How does a binder grip a surface where hydrophobic side chains sit among exposed backbone groups and charges? It must cover the greasy parts while giving partners to the polar groups that it takes away from water. That is the problem posed by this site on a bacterial transcriptional repressor.

The target sequence is: MDRKKNICLSIDEIKAQLVSANVKPTAQRVAICQFVLCDADHPTADEVKLWADRNFPMMSRATIYNTLNKLVEIGLLKEVKLAHSNKVMYDNNTLHHYHFFDEKTGKLFDIDPKTVKLKANLPEEFSIKQIDVTLHGKKS

We start from a 64-residue minibinder with two helices: SLKERDLRDYRREIRAYARYLARVKRLYRRSSSSVRRRRLRADIARTRGALAYAQYLYGREARQ

Folding the sequences together gives this model.
């Protein structure tokens, strides 16, 4: 079972999403979307910029950040903020799941919620809609 | 139409990369520094890749 590419849109789907969000689907913006939705694995904005510098001369930092922010706004990406960190990672898997942060490498891994057992004993007036878990440790 | 607008925008991007590529090629031909020539070759390769990608998107849109 392939756990990669949980959400990878085709070029036509990317263009449709950008148009519906009132964003012109320029080649630069489509390229950023393909990279972050299909190729990258929990990248930071700096890692997206590094990729852009290697592949697209004349792509501005503003274009990169505005495209990433738009993808988060329309629900195609999720921001993952790590405790005690100013860094934000981007997650193209917007279905509910947990994360494991490997402190040794700085990598973020998707974790199936079924592998983490949680028990919540809240008063009945509280209705849980979502539980988010990020585990911190070392992966061998 | 949105198709016609997108085709115009891709053509604008293609022209921008083509102009940049021509500039970098001129700098390469005029350079005698091996370090600068290596950098310019990498920039030529990146720009050719970006141009090809924009041309691919243009062709894709034109066929729809």
């Amino acid at each position: 079972m392939d756990r990669k590419k949980n959400i990878c849109l085709s070029i036509d789907e990317i263009k449709a999403q950008l148009v519906s969000a009132n964003v012109k689907p320029t080649a630069q913006r489509v390229a950023i979307c393909q990279f972050v939705l299909c190729d990258a694995d929990h990248p930071t904005a700096d890692e997206v910029k590094l990729w852009a510098d290697r592949n697209f001369p004349m792509m501005s930092r503003a274009t990169i950040y505005n495209t990433l922010n738009k993808l988060v706004e329309i629900g195609l990406l999720k921001e993952v903020k790590l405790a005690h960190s100013n860094k934000v990672m981007y997650d193209n898997n917007t279905l509910h799941h947990y994360h494991f942060f490997d402190e040794k490498t700085g990598k973020l891994f998707d974790i199936d919620p079924k592998t983490v057992k949680l028990k919540a004993n809240l008063p009945e007036e509280f209705s849980i809609k979502q539980i988010d878990v990020t585990l911190h440790g070392k992966k061998s | 139409s949105l198709k016609e607008r997108d085709l115009r925008d891709y053509r604008r991007e293609i022209r921008a990369y083509a102009r940049y590529l021509a500039r970098v090629k001129r700098l390469y031909r005029r350079s005698s520094s091996s370090v600068r020539r290596r950098r310019l070759r990498a920039d030529i390769a990146r720009t050719r890749g970006a141009l090809a990608y924009a041309q691919y998107l243009y062709g894709r849109e034109a066929r729809q």

Nothing here is measured in a laboratory: structures and binding effects alike are computational predictions. Each round makes one or more swaps in the incumbent, the best design so far. Residues belong to the binder unless marked as the target's.

We begin with R46W. If this swap were made, binding would probably be severely compromised. R46, on helix 2, lies against target R54. Arginine is slender and flexible, so it can lean on a surface while keeping its charge in water, which a rigid indole may be unable to imitate. The variant has no reliable predicted pose, so that reason is an inference, and the starting design stays.

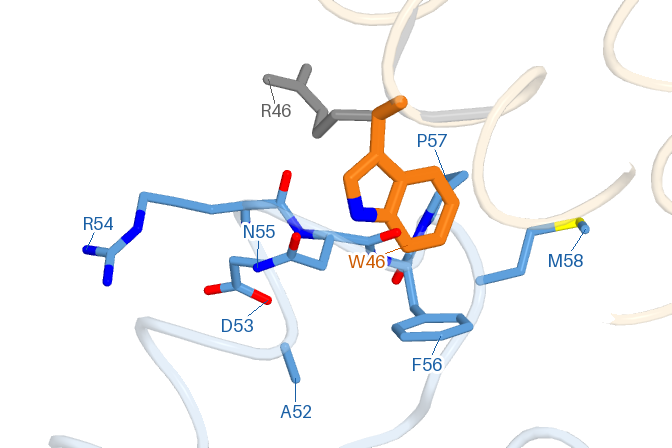
R46W overlaid on the earlier pose near target R54 and P57, with the old side chain gray, the new one orange and target residues blue. Only one of the repeated predictions is pictured each time, with dashes for its possible hydrogen bonds; the text goes by what most predictions agree on, which may be fewer bonds.

When you put D43R into the binder, predicted affinity holds about level. D43, on helix 2, only grazes target P57, and the arginine finds no lasting partner, while T47 loses its contact with that proline. Tolerance of a charge reversal suggests that position 43 lies outside the working interface. The swap is not kept.

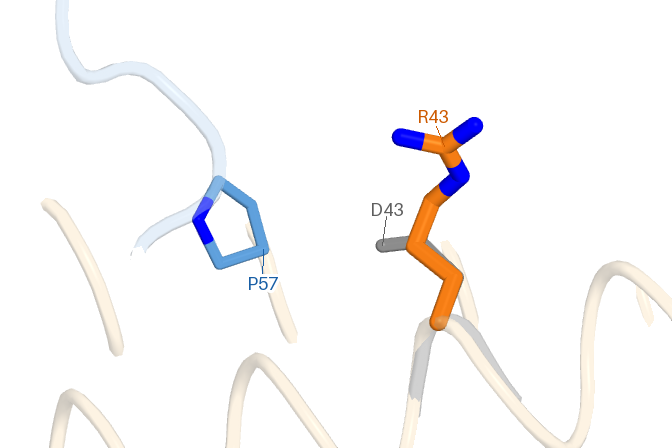
D43R beside target P57.

Round three pairs Y20F/L57M, and the expected effect on affinity is strongly detrimental. In the incumbent, Y20 on helix 1 rests on target P57 and M58, while L57 on helix 2 nestles among target I11, A27 and V30. Both swaps look conservative, one removing a hydroxyl and the other a branch, yet the variant cannot be placed with confidence. We cannot tell which is responsible.

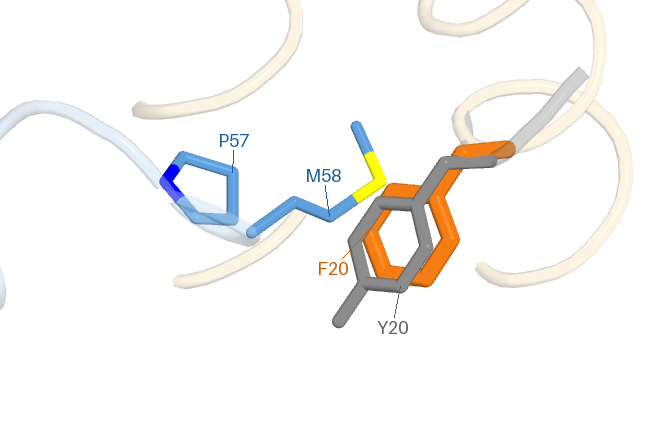
Y20F overlaid on the earlier pose, with target P57 and M58.

For the Y20A/Y53G variant, we'd expect binding to be far weaker than the incumbent's. Both rings disappear: Y20 from target P57 and M58, and Y53, on helix 2, from target A27, A31 and F56. The hydroxyl that bonds to target Q34 goes too, and glycine tends to loosen a helix. No dependable pose emerges, plausibly because so much packing surface is gone.

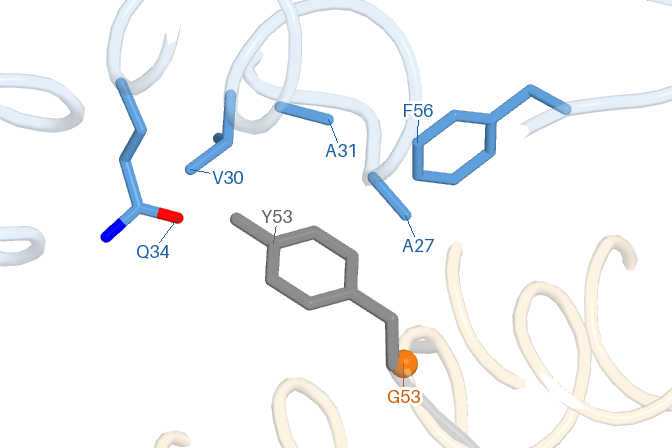
Y53G overlaid on the earlier pose, with target A27, A31, Q34 and F56.

The A50E/Y53L variant is predicted to be a much weaker binder than the incumbent. A50 and Y53 lie a helical turn apart, and both touch target F56. Glutamate would bring a charge against that nonpolar ring, and leucine lacks tyrosine's broad, flat face. Either could explain why the binding geometry becomes uncertain.

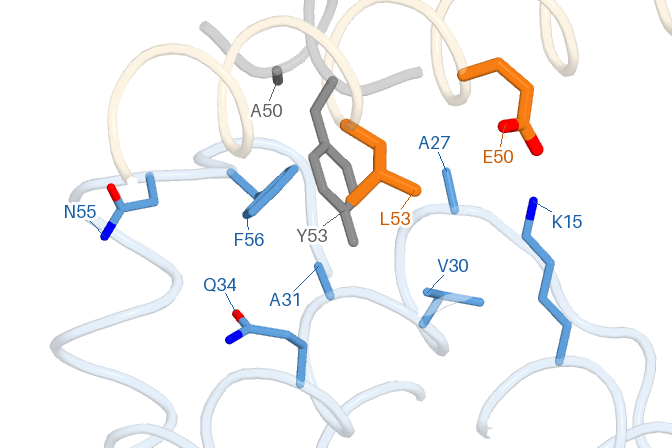
A50E/Y53L with target A27, A31, Q34 and F56.

Carrying L57R, the modelled complex appears far less stable than the incumbent's. This time the leucine that meets target I11, A27 and V30 changes alone. There is no trustworthy pose to inspect, but burying a charge among such hydrocarbon side chains is usually costly. The starting design remains the incumbent.

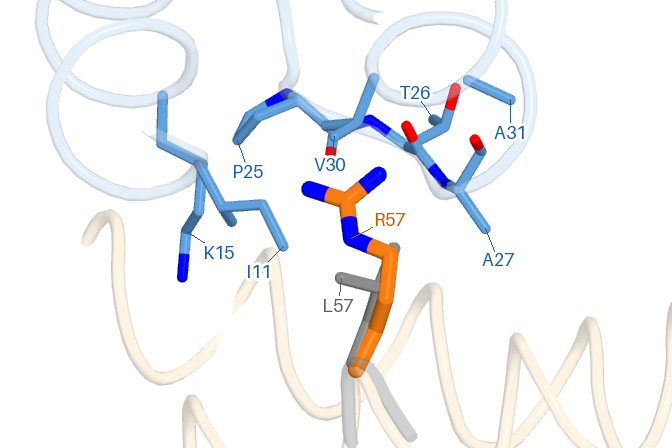
L57R overlaid on the earlier pose, with target I11, A27 and V30.

If Y53F were made, binding would probably be improved. The ring keeps its contacts with target A27, A31 and F56 and now also reaches target V30, while the hydrogen bond to target Q34 is lost. A hydroxyl must shed water to enter an interface, and here its bond may not repay that cost. Unlike the glycine and leucine variants, this one preserves the aromatic face. Y53F is carried forward.

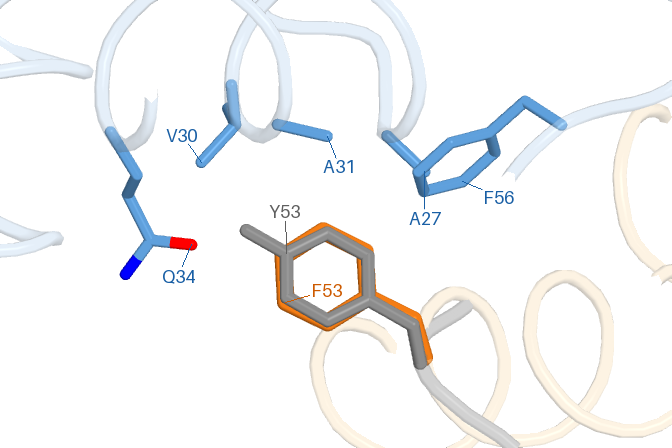
Y53F among target A27, V30, A31, Q34 and F56.

When you put Y17W into this new incumbent, predicted affinity falls sharply. Y17, on helix 1, hydrogen-bonds to target Q28 and leans on target M58. Tryptophan is wider and holds its polar group elsewhere, so it may fail to do both jobs, although the pose is too uncertain to confirm this.

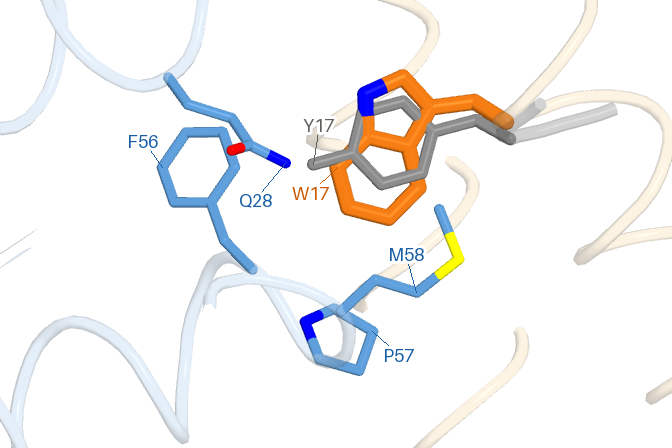
Y17W with target Q28, F56, P57 and M58.

Round nine combines E13I/D43R, and the computed effect on affinity is heavily detrimental. E13, on helix 1, lies against target T26 and A27 and hydrogen-bonds to the backbone of target A27 and Q28. A carboxylate suits the free amide groups at the start of a helix, whereas isoleucine's side chain cannot accept such bonds. No convincing pose is found. Since D43R alone is about neutral in the starting design, suspicion falls mainly on E13I.

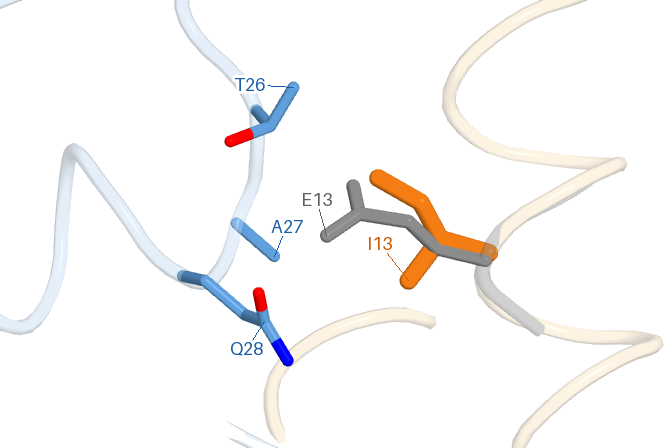
E13I overlaid on the earlier pose, with target T26, A27 and Q28.

For R46W, now made alongside F53, we'd expect binding to be much weaker than the incumbent's. In this background R46 hydrogen-bonds to the backbone of target D53 and stretches along target R54, N55 and P57. Tryptophan again leaves the binder without a settled placement, which supports the idea that this spot suits a long, flexible hydrogen-bond donor.

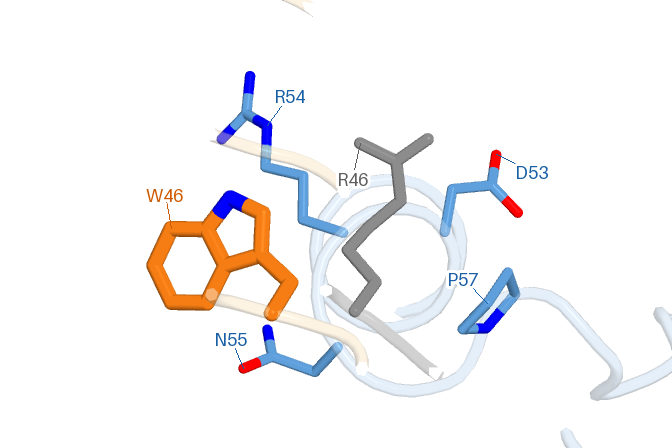
R46W with target D53, R54, N55 and P57.

The L57F variant is predicted to be a far weaker binder than the incumbent. Phenylalanine keeps the position hydrophobic, as target I11, A27 and V30 would seem to require, yet no reliable complex results. Taken with L57R, this suggests that shape matters as well as polarity: the space may fit a compact, branched leucine but not a rigid ring.

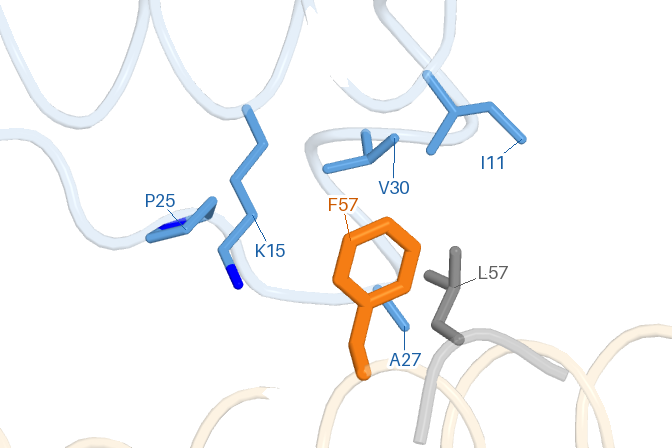
L57F with target I11, K15, A27 and V30.

Carrying L2Q, the modelled complex appears more stable than the incumbent's. L2, at the start of helix 1, has no persistent contact, whereas glutamine settles against target V19. Elsewhere, Y17 gains a hydrogen bond to the backbone of target P57. Glutamine may suit this rim position because its methylenes can touch valine while its amide stays in water. L2Q joins Y53F in the incumbent.

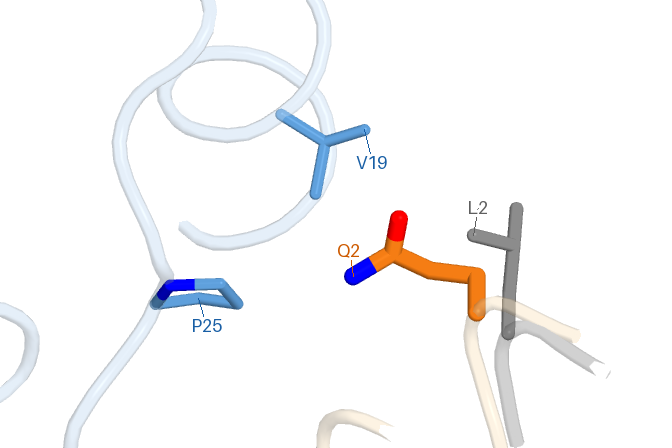
L2Q with target V19 and P25.

If R46Q/Q64E were made, binding would probably be badly compromised. Q46 still touches target R54 and P57, and even adds a hydrogen bond to the former's backbone. At the binder's tail, however, Q64's hydrogen bond to target D12 is lost, and glutamate would be expected to repel that aspartate. Q2 also leaves target V19, and Y17 stops packing against target P57. A new salt bridge from D9 to target K24 apparently cannot compensate, and neither swap can be blamed alone.

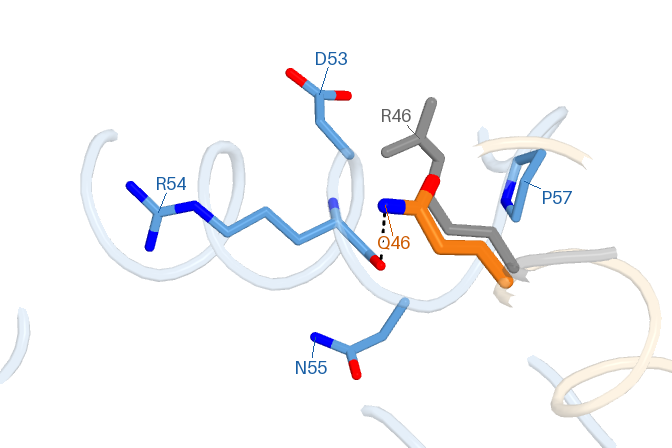
R46Q with target D53, R54, N55 and P57.

When you put E13G/E61A into the binder, computed affinity drops steeply. Glycine removes the carboxylate that holds the backbone of target A27 and Q28, and alanine removes E61's salt bridge from helix 2 to target K15. The binder no longer has a well-defined position. The effects cannot be separated, but the result agrees with round nine in pointing to E13 as a likely anchor.

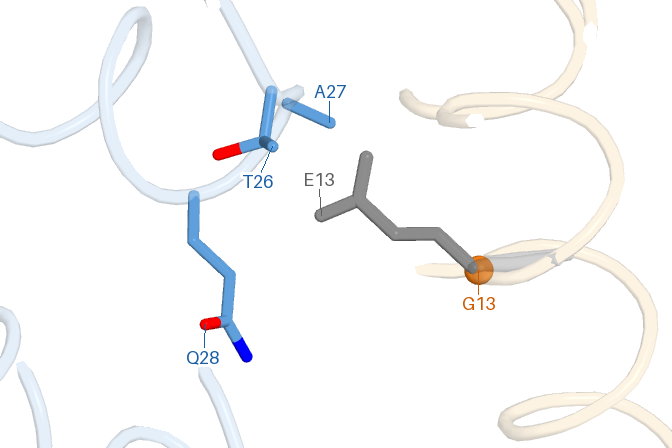
E13G overlaid on the earlier pose, with target T26, A27 and Q28.

Round fifteen brings R11A/A54I, and the expected effect on affinity is beneficial. Position 11, on helix 1, has no lasting target contact before or after. On helix 2, A54 only brushes target A27, while isoleucine packs against it. Helix 1 adjusts too: Y10 trades a hydrogen bond to the backbone of target P25 for one to target K15, A16 meets target M58, and Y17 gives up target P57 and packs against target Q28. Filling a gap at position 54 is a plausible explanation, but neither swap is tested alone. Both are kept.

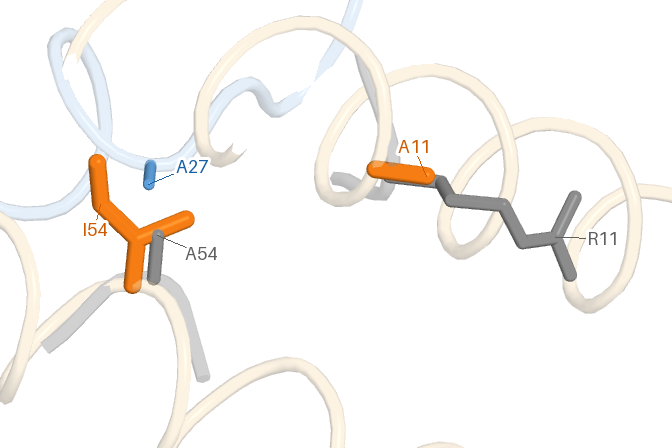
The R11A/A54I variant near target A27.

For the A16F variant, we'd expect binding to be weaker than the incumbent's. Phenylalanine touches target M58, as alanine already does, but other contacts shift. Y10 loses target K15 and T26, and Y17 stops packing against target Q28 and returns to target P57, while I54 gains target F56. The larger ring may nudge helix 1 into a less favorable seat, and the swap is dropped.

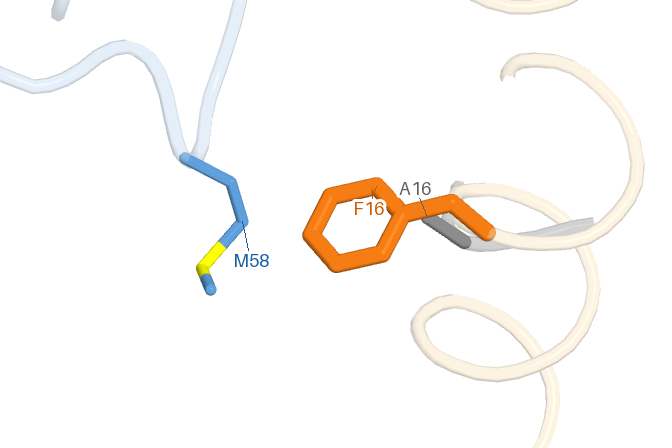
A16F beside target M58.

The best design overall carries L2Q/R11A/Y53F/A54I. It is predicted to bind far better than the starting design, with a confidently modelled interface.

Its sequence is: SQKERDLRDYAREIRAYARYLARVKRLYRRSSSSVRRRRLRADIARTRGALAFIQYLYGREARQ

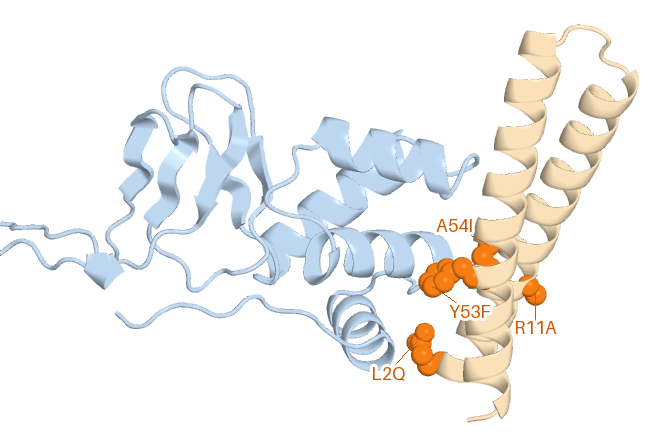
The whole final complex, with the target pale blue, the binder pale orange and side chains that differ from the start as orange spheres.

What, then, does this target want? The predictions favor a closely fitted nonpolar face on helix 2. That means phenylalanine at 53 against target A27, A31 and F56, leucine at 57 against target I11, A27 and V30, and probably a small residue at 50. Isoleucine at 54 extends this face, although it is favored only as tested, together with alanine at 11.

On helix 1, they favor glutamate at 13 for the backbone of target A27 and Q28, tyrosine at 17 for target Q28 and M58, alanine at 16, and glutamine at 2 beside target V19. The best design also retains Y10 by target T26 and A27, and Y20 over target P57 and M58. Around the edge, arginine at 46 follows target R54 and P57, while salt bridges link D6 and E61 to target K15 and R60 to target D12, though their individual worth is untested.

The predictions argue against charge or an aromatic ring at 57, tryptophan at 17 or 46, and bulk at 16. Less directly, the paired swaps warn against removing the carboxylate at 13 or the ring at 53, and against placing an acid beside target F56 or D12.